# Nineteen Mutants Against the RelE Toxin

Our target was RelE from *Vibrio*, the toxin half of a toxin-antitoxin pair. The binder was an 85-residue minibinder. Everything here is computed: the structures are models, the rankings reflect predicted interface quality, and no experiment stands behind either.

Target, RelE: MTRKVFLSNFTDWTTPSNSQLVQDLKQYFQQKELPTSIGRDAPLNRPKDALFAGLMHIHIGDFNEVTYQYYRTSDDWIIYASGLYTDSVLLIDVLSPNAHSRAEQMDLMNQYIKLADEFRNKL

Starting binder: LSRLARRIFRRYLAAVARAVAQGRPPPPLIVEVLDPDEDGDKVPAPDGEPGGFYSVPLNLDDPDQVAEFRRLMRERERILRRARR

A model of the two together, with the target as the first chain:
Amino acid sequence: MTRKVFLSNFTDWTTPSNSQLVQDLKQYFQQKELPTSIGRDAPLNRPKDALFAGLMHIHIGDFNEVTYQYYRTSDDWIIYASGLYTDSVLLIDVLSPNAHSRAEQMDLMNQYIKLADEFRNKL
Amino acid sequence: LSRLARRIFRRYLAAVARAVAQGRPPPPLIVEVLDPDEDGDKVPAPDGEPGGFYSVPLNLDDPDQVAEFRRLMRERERILRRARR
Repeated sequence: MTRKVFLSNFTDWTTPSNSQLVQDLKQYFQQKELPTSIGRDAPLNRPKDALFAGLMHIHIGDFNEVTYQYYRTSDDWIIYASGLYTDSVLLIDVLSPNAHSRAEQMDLMNQYIKLADEFRNKL
Repeated sequence: LSRLARRIFRRYLAAVARAVAQGRPPPPLIVEVLDPDEDGDKVPAPDGEPGGFYSVPLNLDDPDQVAEFRRLMRERERILRRARR
């Protein structure tokens, strides 16, 4: 079973660095592998509507020396949405640098929530 | 881009232009990332609904498709920039 990956237009996913992230995330989501660039994968719950929209964040970095995914933390994140009833994922944005600070910008978070809700309703 | 993907993108750009003319935000665009064993030409596109989003299949490993996608995204930006003037 292959999870379907979708990309938003919040960022240019075709740059060399972002294209590599997409390949790493395909390994993670589709092949259940854990590349050394992929870290903690957890819900977003601020604002609370982010949680209900299915927004998630993945920490990215160089985690060669950190074995357990939960402890692979960074200030560089991928924002994504998980489908409610499907195997689909939508990669929404790259928050780098200063992801913790940027994730407090509610106008930005509300834009992610709107897209995630639309994604869940259609896929 | 496949013929289908190009058709979807052209409909999307028309929708962007209409939204701008009406003072509304453009509809969202997403990309369906094609897996190596998929044929993007075989699957009918979802219809582009007013108020919905558009989904364009793209093979990220095909540099010609990526180049065309980037060119069309630049056209989108030109539409949005003209409206802000």

The site centers on a target strand, K4 to L7. In the starting model, the binder's first strand ran alongside it, with I30, V31, E32 and V33 all making contact. Around that strand sat target helices carrying K26, E118, F119 and K122, and a loop region with D12 and T14. The surface was therefore greasy in the middle, with several lysines around it. On the binder, F53 and L60 reached the site from loops, and V66 and R70 from the second helix.

Each mutant was compared with the baseline, meaning the best design so far. Try to guess each result before you hear it.

## 1. V33Q

V33 sat in the binder's first strand. Its side chain packed on the target's V5, L7 and K26, while its backbone hydrogen-bonded to K4 and V5. The mutation put a polar glutamine there.

Once V33Q was adopted, the binder was predicted to bind the target more loosely, so the baseline stayed. Q33 gained a hydrogen bond to K26, but it lost the packing on V5 and L7 and the backbone bond to K4. Probably a polar side chain was a poor match for that greasy patch.

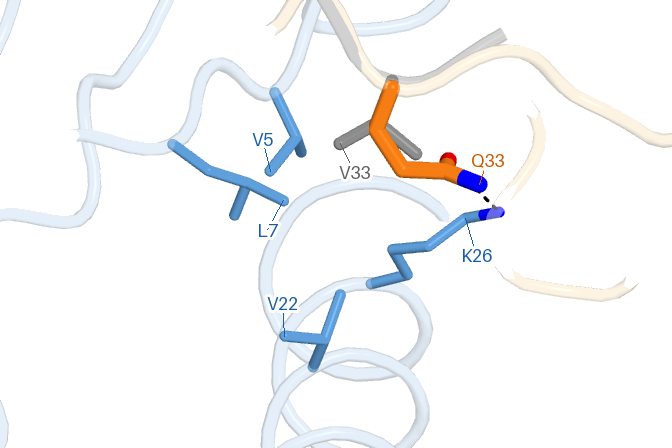
Close-up of V33Q, with the old side chain in gray, the new one in orange and target residues V5, L7, V22 and K26 in blue. Each close-up shows one of several predicted models, with close polar atoms joined by dashes; the text goes by what most predictions agree on, which may be fewer bonds.

## 2. L29A/V33M

This mutant returned to V33, now with methionine, and also cut L29 down to alanine. L29 began the same strand and made only light contact with the target's L7, S8 and N9.

Binding strength for L29A/V33M seemed far lower than for the baseline, as predicted, and neither mutation was kept. The model gave no trustworthy placement for either new residue, so there were no contacts to interpret. The pair can't be separated, though alanine does give up much of leucine's greasy surface.

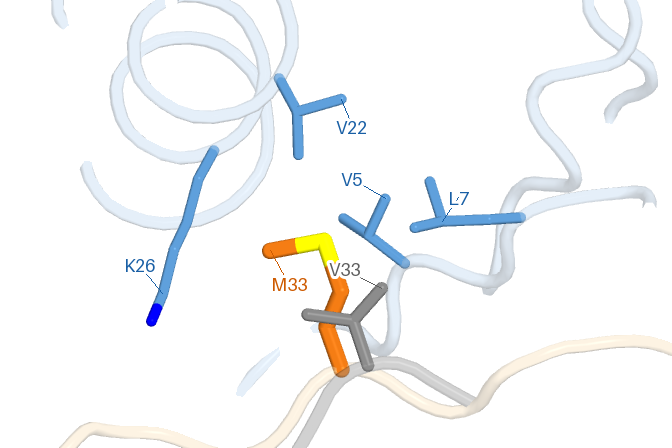
Close-up of V33M from the L29A/V33M mutant, with target residues V5, L7, V22 and K26.

## 3. E32L/R76K

E32, also in the first strand, packed on the target's K4 and F6 and formed a salt bridge with K4. R76, on the second helix, only grazed N9. The mutations were leucine at 32 and lysine at 76.

In the prediction, E32L/R76K associated with the target about as readily as the baseline, which stayed in place. L32 still packed on K4 and F6 but had no charge to offer K4, and K76 grazed N9 as before. Away from the mutations, R70 lost its salt bridge with D12. Perhaps the retained packing made up for the lost charge pairs.

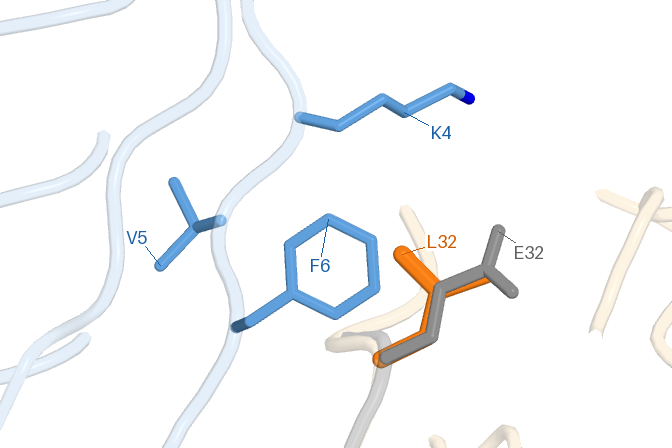
Close-up of E32L from the E32L/R76K mutant, with target residues K4, V5 and F6.

## 4. P28R/R70Y

P28, in the loop before the first strand, packed on the target's L115. R70, on the second helix, was busier: a salt bridge with D12, hydrogen bonds to T14's side chain and backbone, and packing on T14. The mutations placed arginine at 28 and tyrosine at 70.

Predicted affinity for P28R/R70Y went down, and the baseline stood. R28 did well on paper, packing on L115 and E118 and forming a salt bridge with E118. Y70 kept only a faint contact with D12. The likely cost was at 70, where tyrosine lacks arginine's positive charge, but the two were never tested apart.

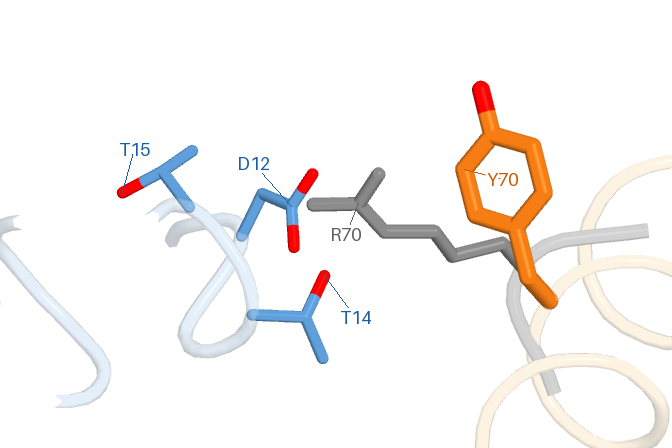
Close-up of R70Y from the P28R/R70Y mutant, with target residues D12, T14 and T15.

## 5. V31M/V33Y

Both mutations fell in the first strand. V31 paired backbone to backbone with the target's L7 and packed on it. V33 had the V5, L7 and K26 packing described earlier. They became methionine and tyrosine.

Once V31M/V33Y was adopted, the binder was predicted to bind more loosely, and the baseline was unchanged. M31 kept both of its L7 contacts. Y33 packed on V5, V22 and K26 and hydrogen-bonded to Q23, but it lost L7 and the backbone bond to K4. Tyrosine may simply have been too large for valine's place.

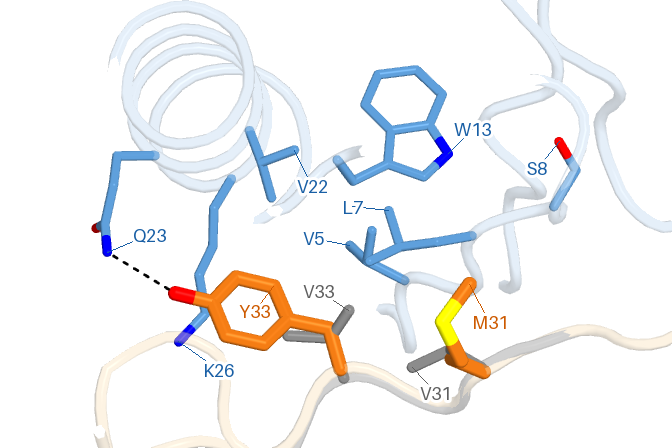
Close-up of V31M and V33Y, with target residues V5, L7, S8, W13, V22, Q23 and K26.

## 6. V31I/R76K

Here V31, the residue paired with L7, became isoleucine, which is one carbon larger. R76K came along again, at the helix position that only grazed N9.

Binding strength for V31I/R76K seemed level with the baseline, by prediction, and neither mutation was carried forward. I31 kept the backbone pairing and the packing on L7, and K76 still grazed N9. Both swaps were conservative, which probably explains the small effect.

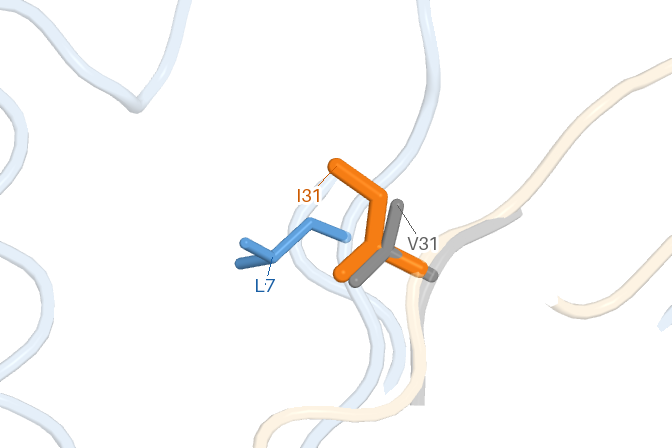
Close-up of V31I from the V31I/R76K mutant, with target residue L7.

## 7. L60K/F69Q

L60, in a loop, packed on the target's V22. F69, on the second helix, lightly touched T14. Lysine and glutamine replaced them, so two greasy residues became polar.

The L60K/F69Q mutant was predicted to associate far less readily than the baseline, which was kept. Neither new residue had a reliable modelled position, so the contacts can't tell us which mutation did the harm. Losing greasy surface at both places is a reasonable suspect.

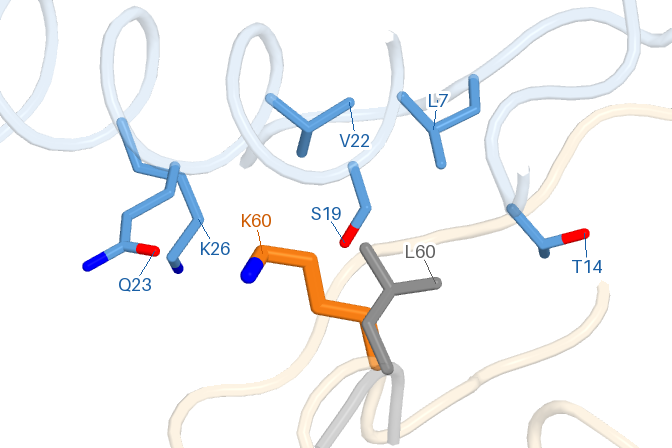
Close-up of L60K from the L60K/F69Q mutant, with target residues L7, T14, S19, V22, Q23 and K26.

## 8. R70K

This one tested R70 alone, with its D12 salt bridge and its bonds to T14. Lysine keeps the positive charge on a differently shaped side chain.

Predicted affinity for R70K stayed about the same, and the baseline kept its arginine. K70 still packed on T14 and hydrogen-bonded to its side chain, but the D12 salt bridge and the bond to T14's backbone were gone. Elsewhere, F53 lost its packing on L123. The surviving T14 contacts may have been enough.

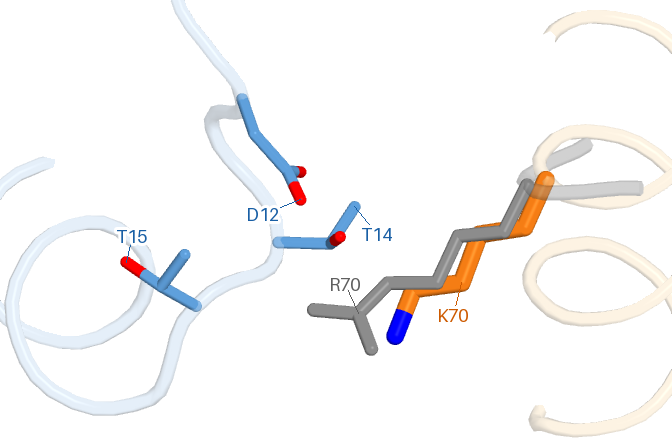
Close-up of R70K, with target residues D12, T14 and T15.

## 9. L29P

L29, the light toucher of L7, S8 and N9, became proline.

Once L29P was adopted, the binder was predicted to bind more loosely, so L29 remained. Contacts actually increased: P29 packed on N9, I30 added S8, and V33 added V22. The likely problem was proline itself, whose rigid backbone suits a strand poorly.

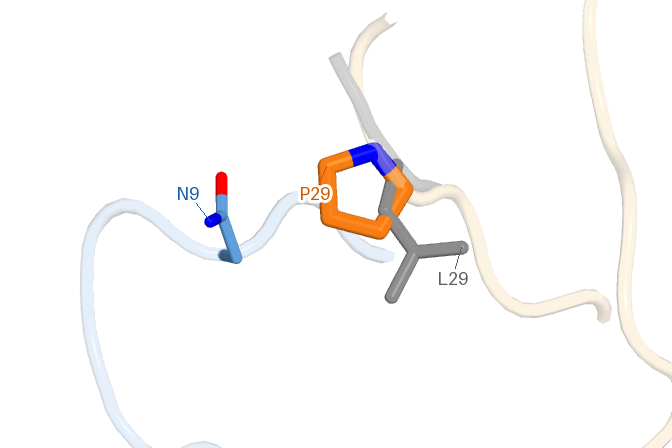
Close-up of L29P, with target residue N9.

## 10. F53L

F53 reached from a loop to pack on the target's E118, F119, K122 and L123. The mutation swapped its aromatic ring for a smaller leucine.

Binding strength for F53L seemed higher than for the baseline, in the prediction, and F53L became the new baseline. Yet L53 packed only on K122. The contacts don't explain this gain.

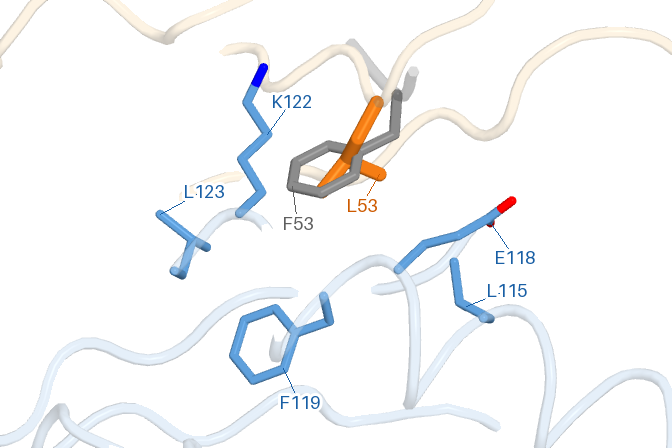
Close-up of F53L, with target residues L115, E118, F119, K122 and L123.

## 11. L29M/D35Y

In the new baseline, D35 formed a salt bridge with the target's K26 from the loop after the first strand. It became tyrosine, while L29, still a light toucher, became methionine.

The L29M/D35Y mutant was predicted to associate far less readily than the baseline, and F53L alone was retained. M29 touched the same residues as L29. Y35 packed on T2 and Q30, and D61 gained a hydrogen bond to Q23. Against that, the K26 salt bridge was lost, as were E38's salt bridge with K4 and E32's packing on K4. Removing a negative charge near lysines probably hurt, though L29M may have contributed.

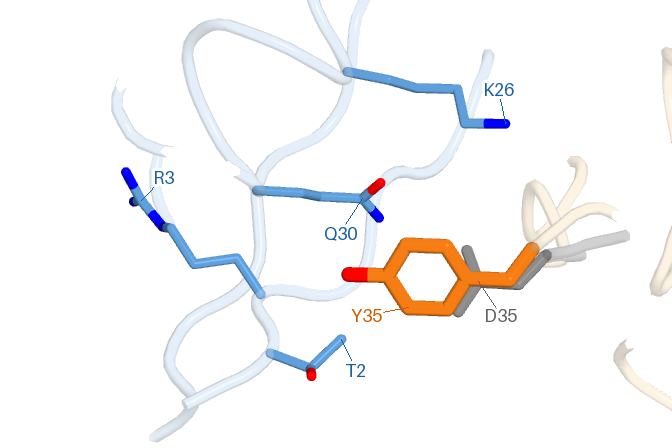
Close-up of D35Y from the L29M/D35Y mutant, with target residues T2, R3, K26 and Q30.

## 12. E38L/L53Q

E38, in a loop, held a salt bridge with the target's K4, and L53 packed on K122. They became leucine and glutamine.

Predicted affinity for E38L/L53Q went down by a large margin, and the baseline held. L38 only brushed T2, while Q53 still packed on K122. P28, D61 and F69 picked up contacts with E118, Q23 and T14, but E32 lost its packing and salt bridge with K4, and L60 lost L7. K4 was left without either acidic partner, a plausible cause, though the pair can't be split.

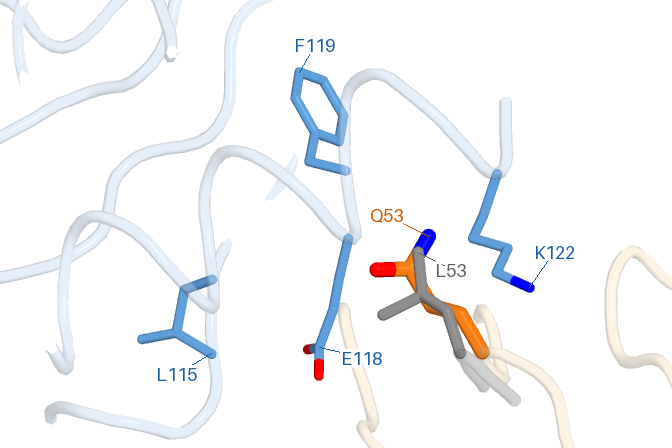
Close-up of L53Q from the E38L/L53Q mutant, with target residues L115, E118, F119 and K122.

## 13. V31I/E32Q

V31I returned, this time with E32Q. V31 still paired with and packed on L7, and E32 still packed on K4 and F6 and bridged to K4. Glutamine is close to glutamate in size but carries no charge.

Once V31I/E32Q was adopted, the binder was predicted to bind more tightly, and both mutations joined F53L in the baseline. I31 kept its L7 contacts. Q32 packed only on F6, and L60 lost L7. With fewer contacts overall, the model doesn't show where the gain came from, or which mutation supplied it.

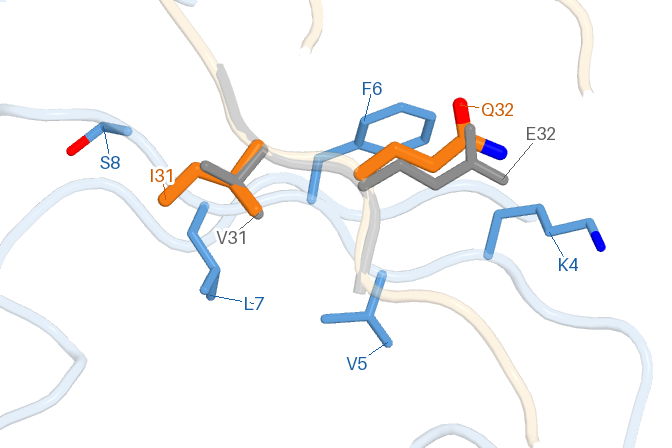
Close-up of V31I and E32Q, with target residues K4, V5, F6, L7 and S8.

## 14. L53Y/R70F

L53 packed on K122, and R70 now held T14 through packing and hydrogen bonds to its side chain and backbone. Both positions received aromatic residues.

Binding strength for L53Y/R70F seemed far lower than for the baseline, again by prediction, and neither was kept. Y53 packed on E118, F119 and K122, F70 packed on D12 and T14, and I30 added F119. What vanished was R70's hydrogen bonding, which phenylalanine's side chain cannot replace. That may be the reason, but the mutations came together.

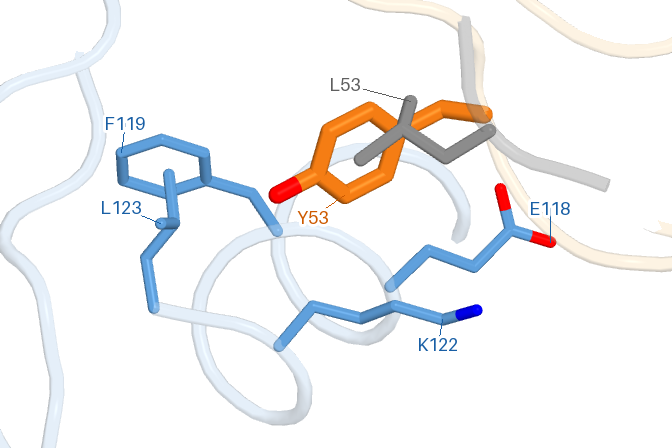
Close-up of L53Y from the L53Y/R70F mutant, with target residues E118, F119, K122 and L123.

## 15. I30V

I30, in the first strand, packed on the target's F6 and L90. Valine trimmed it by one carbon.

The I30V mutant was predicted to associate about as readily as the baseline, which kept I30. V30 held L90 but lost F6, while P28 and L53 both gained packing on E118. Such a small greasy-for-greasy swap was probably easy to absorb.

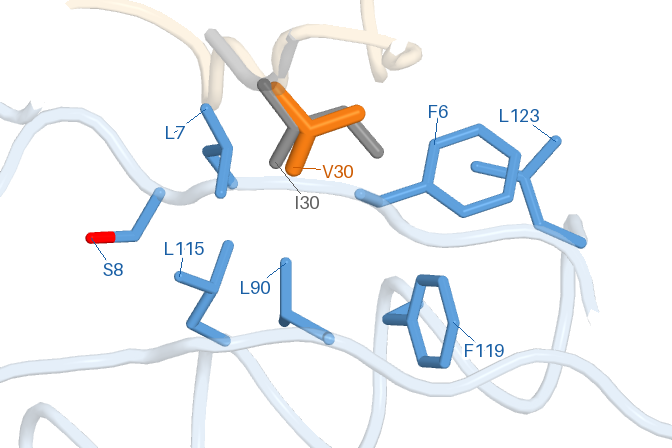
Close-up of I30V, with target residues F6, L7, S8, L90, L115, F119 and L123.

## 16. I31Y

I31, now in the baseline, paired with L7 and packed on it. The mutation made it tyrosine.

Predicted affinity for I31Y went down, and I31 stayed. Y31 kept the pairing and packed on L7, S8 and N9, while I30 gained L115 and F69 gained T14. More contacts came with a worse prediction, so contacts alone don't explain it; the bulk of the ring is one possibility.

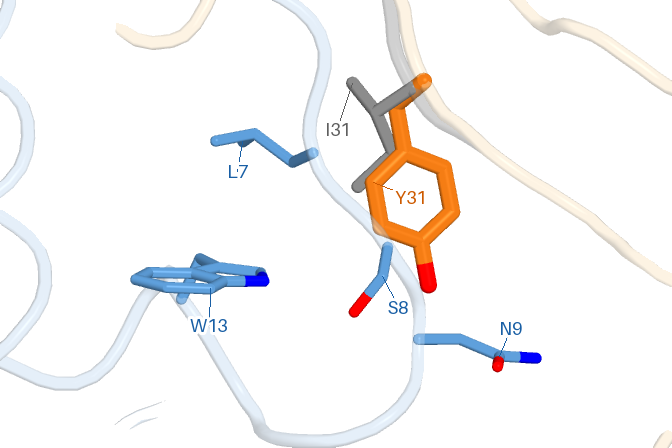
Close-up of I31Y, with target residues L7, S8, N9 and W13.

## 17. E38D

E38 still bridged to K4. Aspartate carries the same charge on a shorter side chain.

Once E38D was adopted, the binder was predicted to bind about as before, and the baseline kept E38. D38 made the same salt bridge with K4, so preserving the charge was probably what counted.

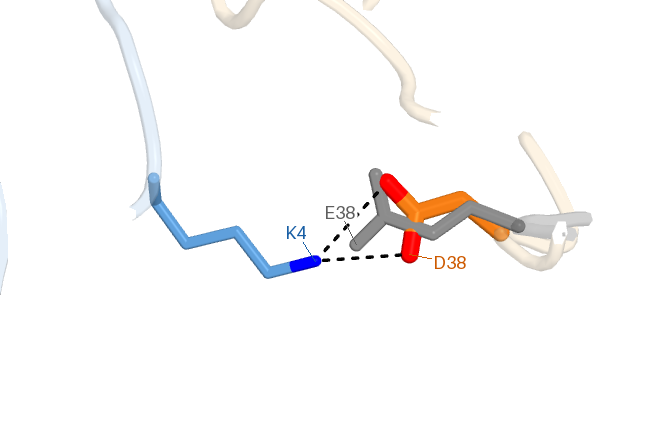
Close-up of E38D, with target residue K4.

## 18. L60F/V66A

L60 packed on V22 from its loop, and V66 packed on T14 from the second helix. One mutation enlarged a side chain, to phenylalanine; the other shrank one, to alanine.

Binding strength for L60F/V66A seemed lower than for the baseline, as modelled, and both were dropped. F60 spread over L7, W13, T14, S19 and V22, P28 gained E118, and D61 gained a bond to Q23. But A66 hardly reached T14, and R70 lost its bond to T14's backbone. The weakened hold on T14 may have outweighed the new packing.

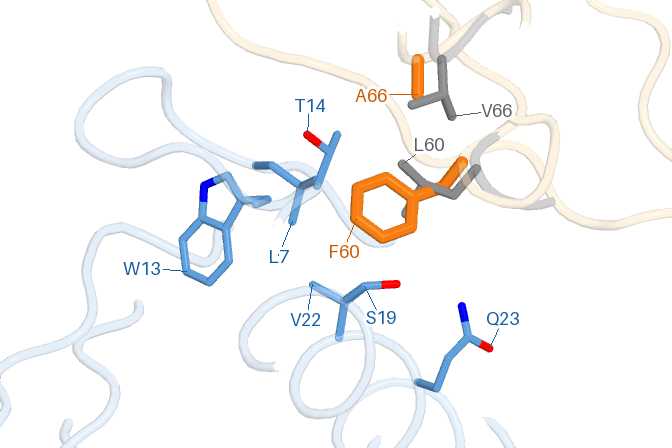
Close-up of L60F and V66A, with target residues L7, W13, T14, S19, V22 and Q23.

## 19. Q32H

Q32 packed on F6 in the middle of the first strand. Histidine put an aromatic ring there.

The Q32H mutant was predicted to associate more readily than the baseline, and it became the new baseline. H32 still packed on F6, and E38 now packed on K4 as well as bridging to it. A ring against F6's own ring may have suited this spot.

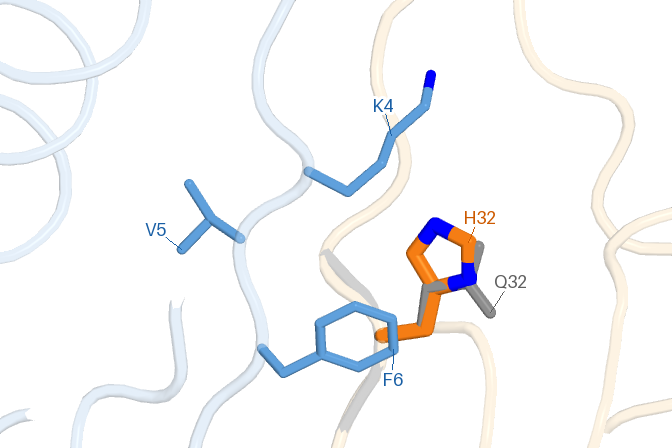
Close-up of Q32H, with target residues K4, V5 and F6.

## The best design

That last mutant was the best overall. It carried V31I, E32H and F53L, and it ranked far better than the start in the predictions.

Final binder: LSRLARRIFRRYLAAVARAVAQGRPPPPLIIHVLDPDEDGDKVPAPDGEPGGLYSVPLNLDDPDQVAEFRRLMRERERILRRARR

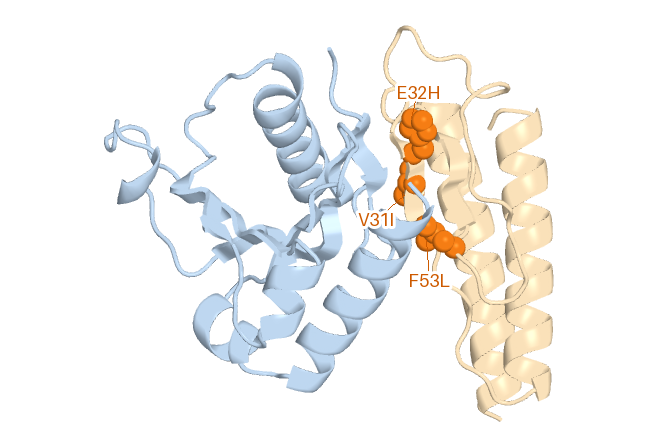
The whole final complex, with the target in pale blue, the binder in pale orange and the side chains that differ from the start as orange spheres.

## What this target wants from a binder

The predictions favored a compact, greasy first strand lying along K4 to L7. Position 33 wanted valine: glutamine lost on its own, and methionine and tyrosine lost in pairs. Position 31 suited valine or isoleucine, while tyrosine there was worse. Position 30 accepted isoleucine or valine. At 29, leucine was best left alone, and proline was a clear thing to avoid.

Position 32 did not need an acid. The glutamine pair improved the prediction, and histidine improved it again. K4 still wanted a negative partner, and glutamate or aspartate at 38 served equally well. D35 also faced lysines, and its only replacement, in a pair, did badly.

At 53, leucine beat phenylalanine; glutamine and tyrosine appeared only in losing pairs. At 70, arginine or lysine worked near D12 and T14, while aromatics there came only with losses. L60 and V66 were best kept, though their replacements were never tested singly.

The broader lesson is that more contacts did not reliably mean a better prediction. What the predictions favored was side chains of the right size and charge for their place.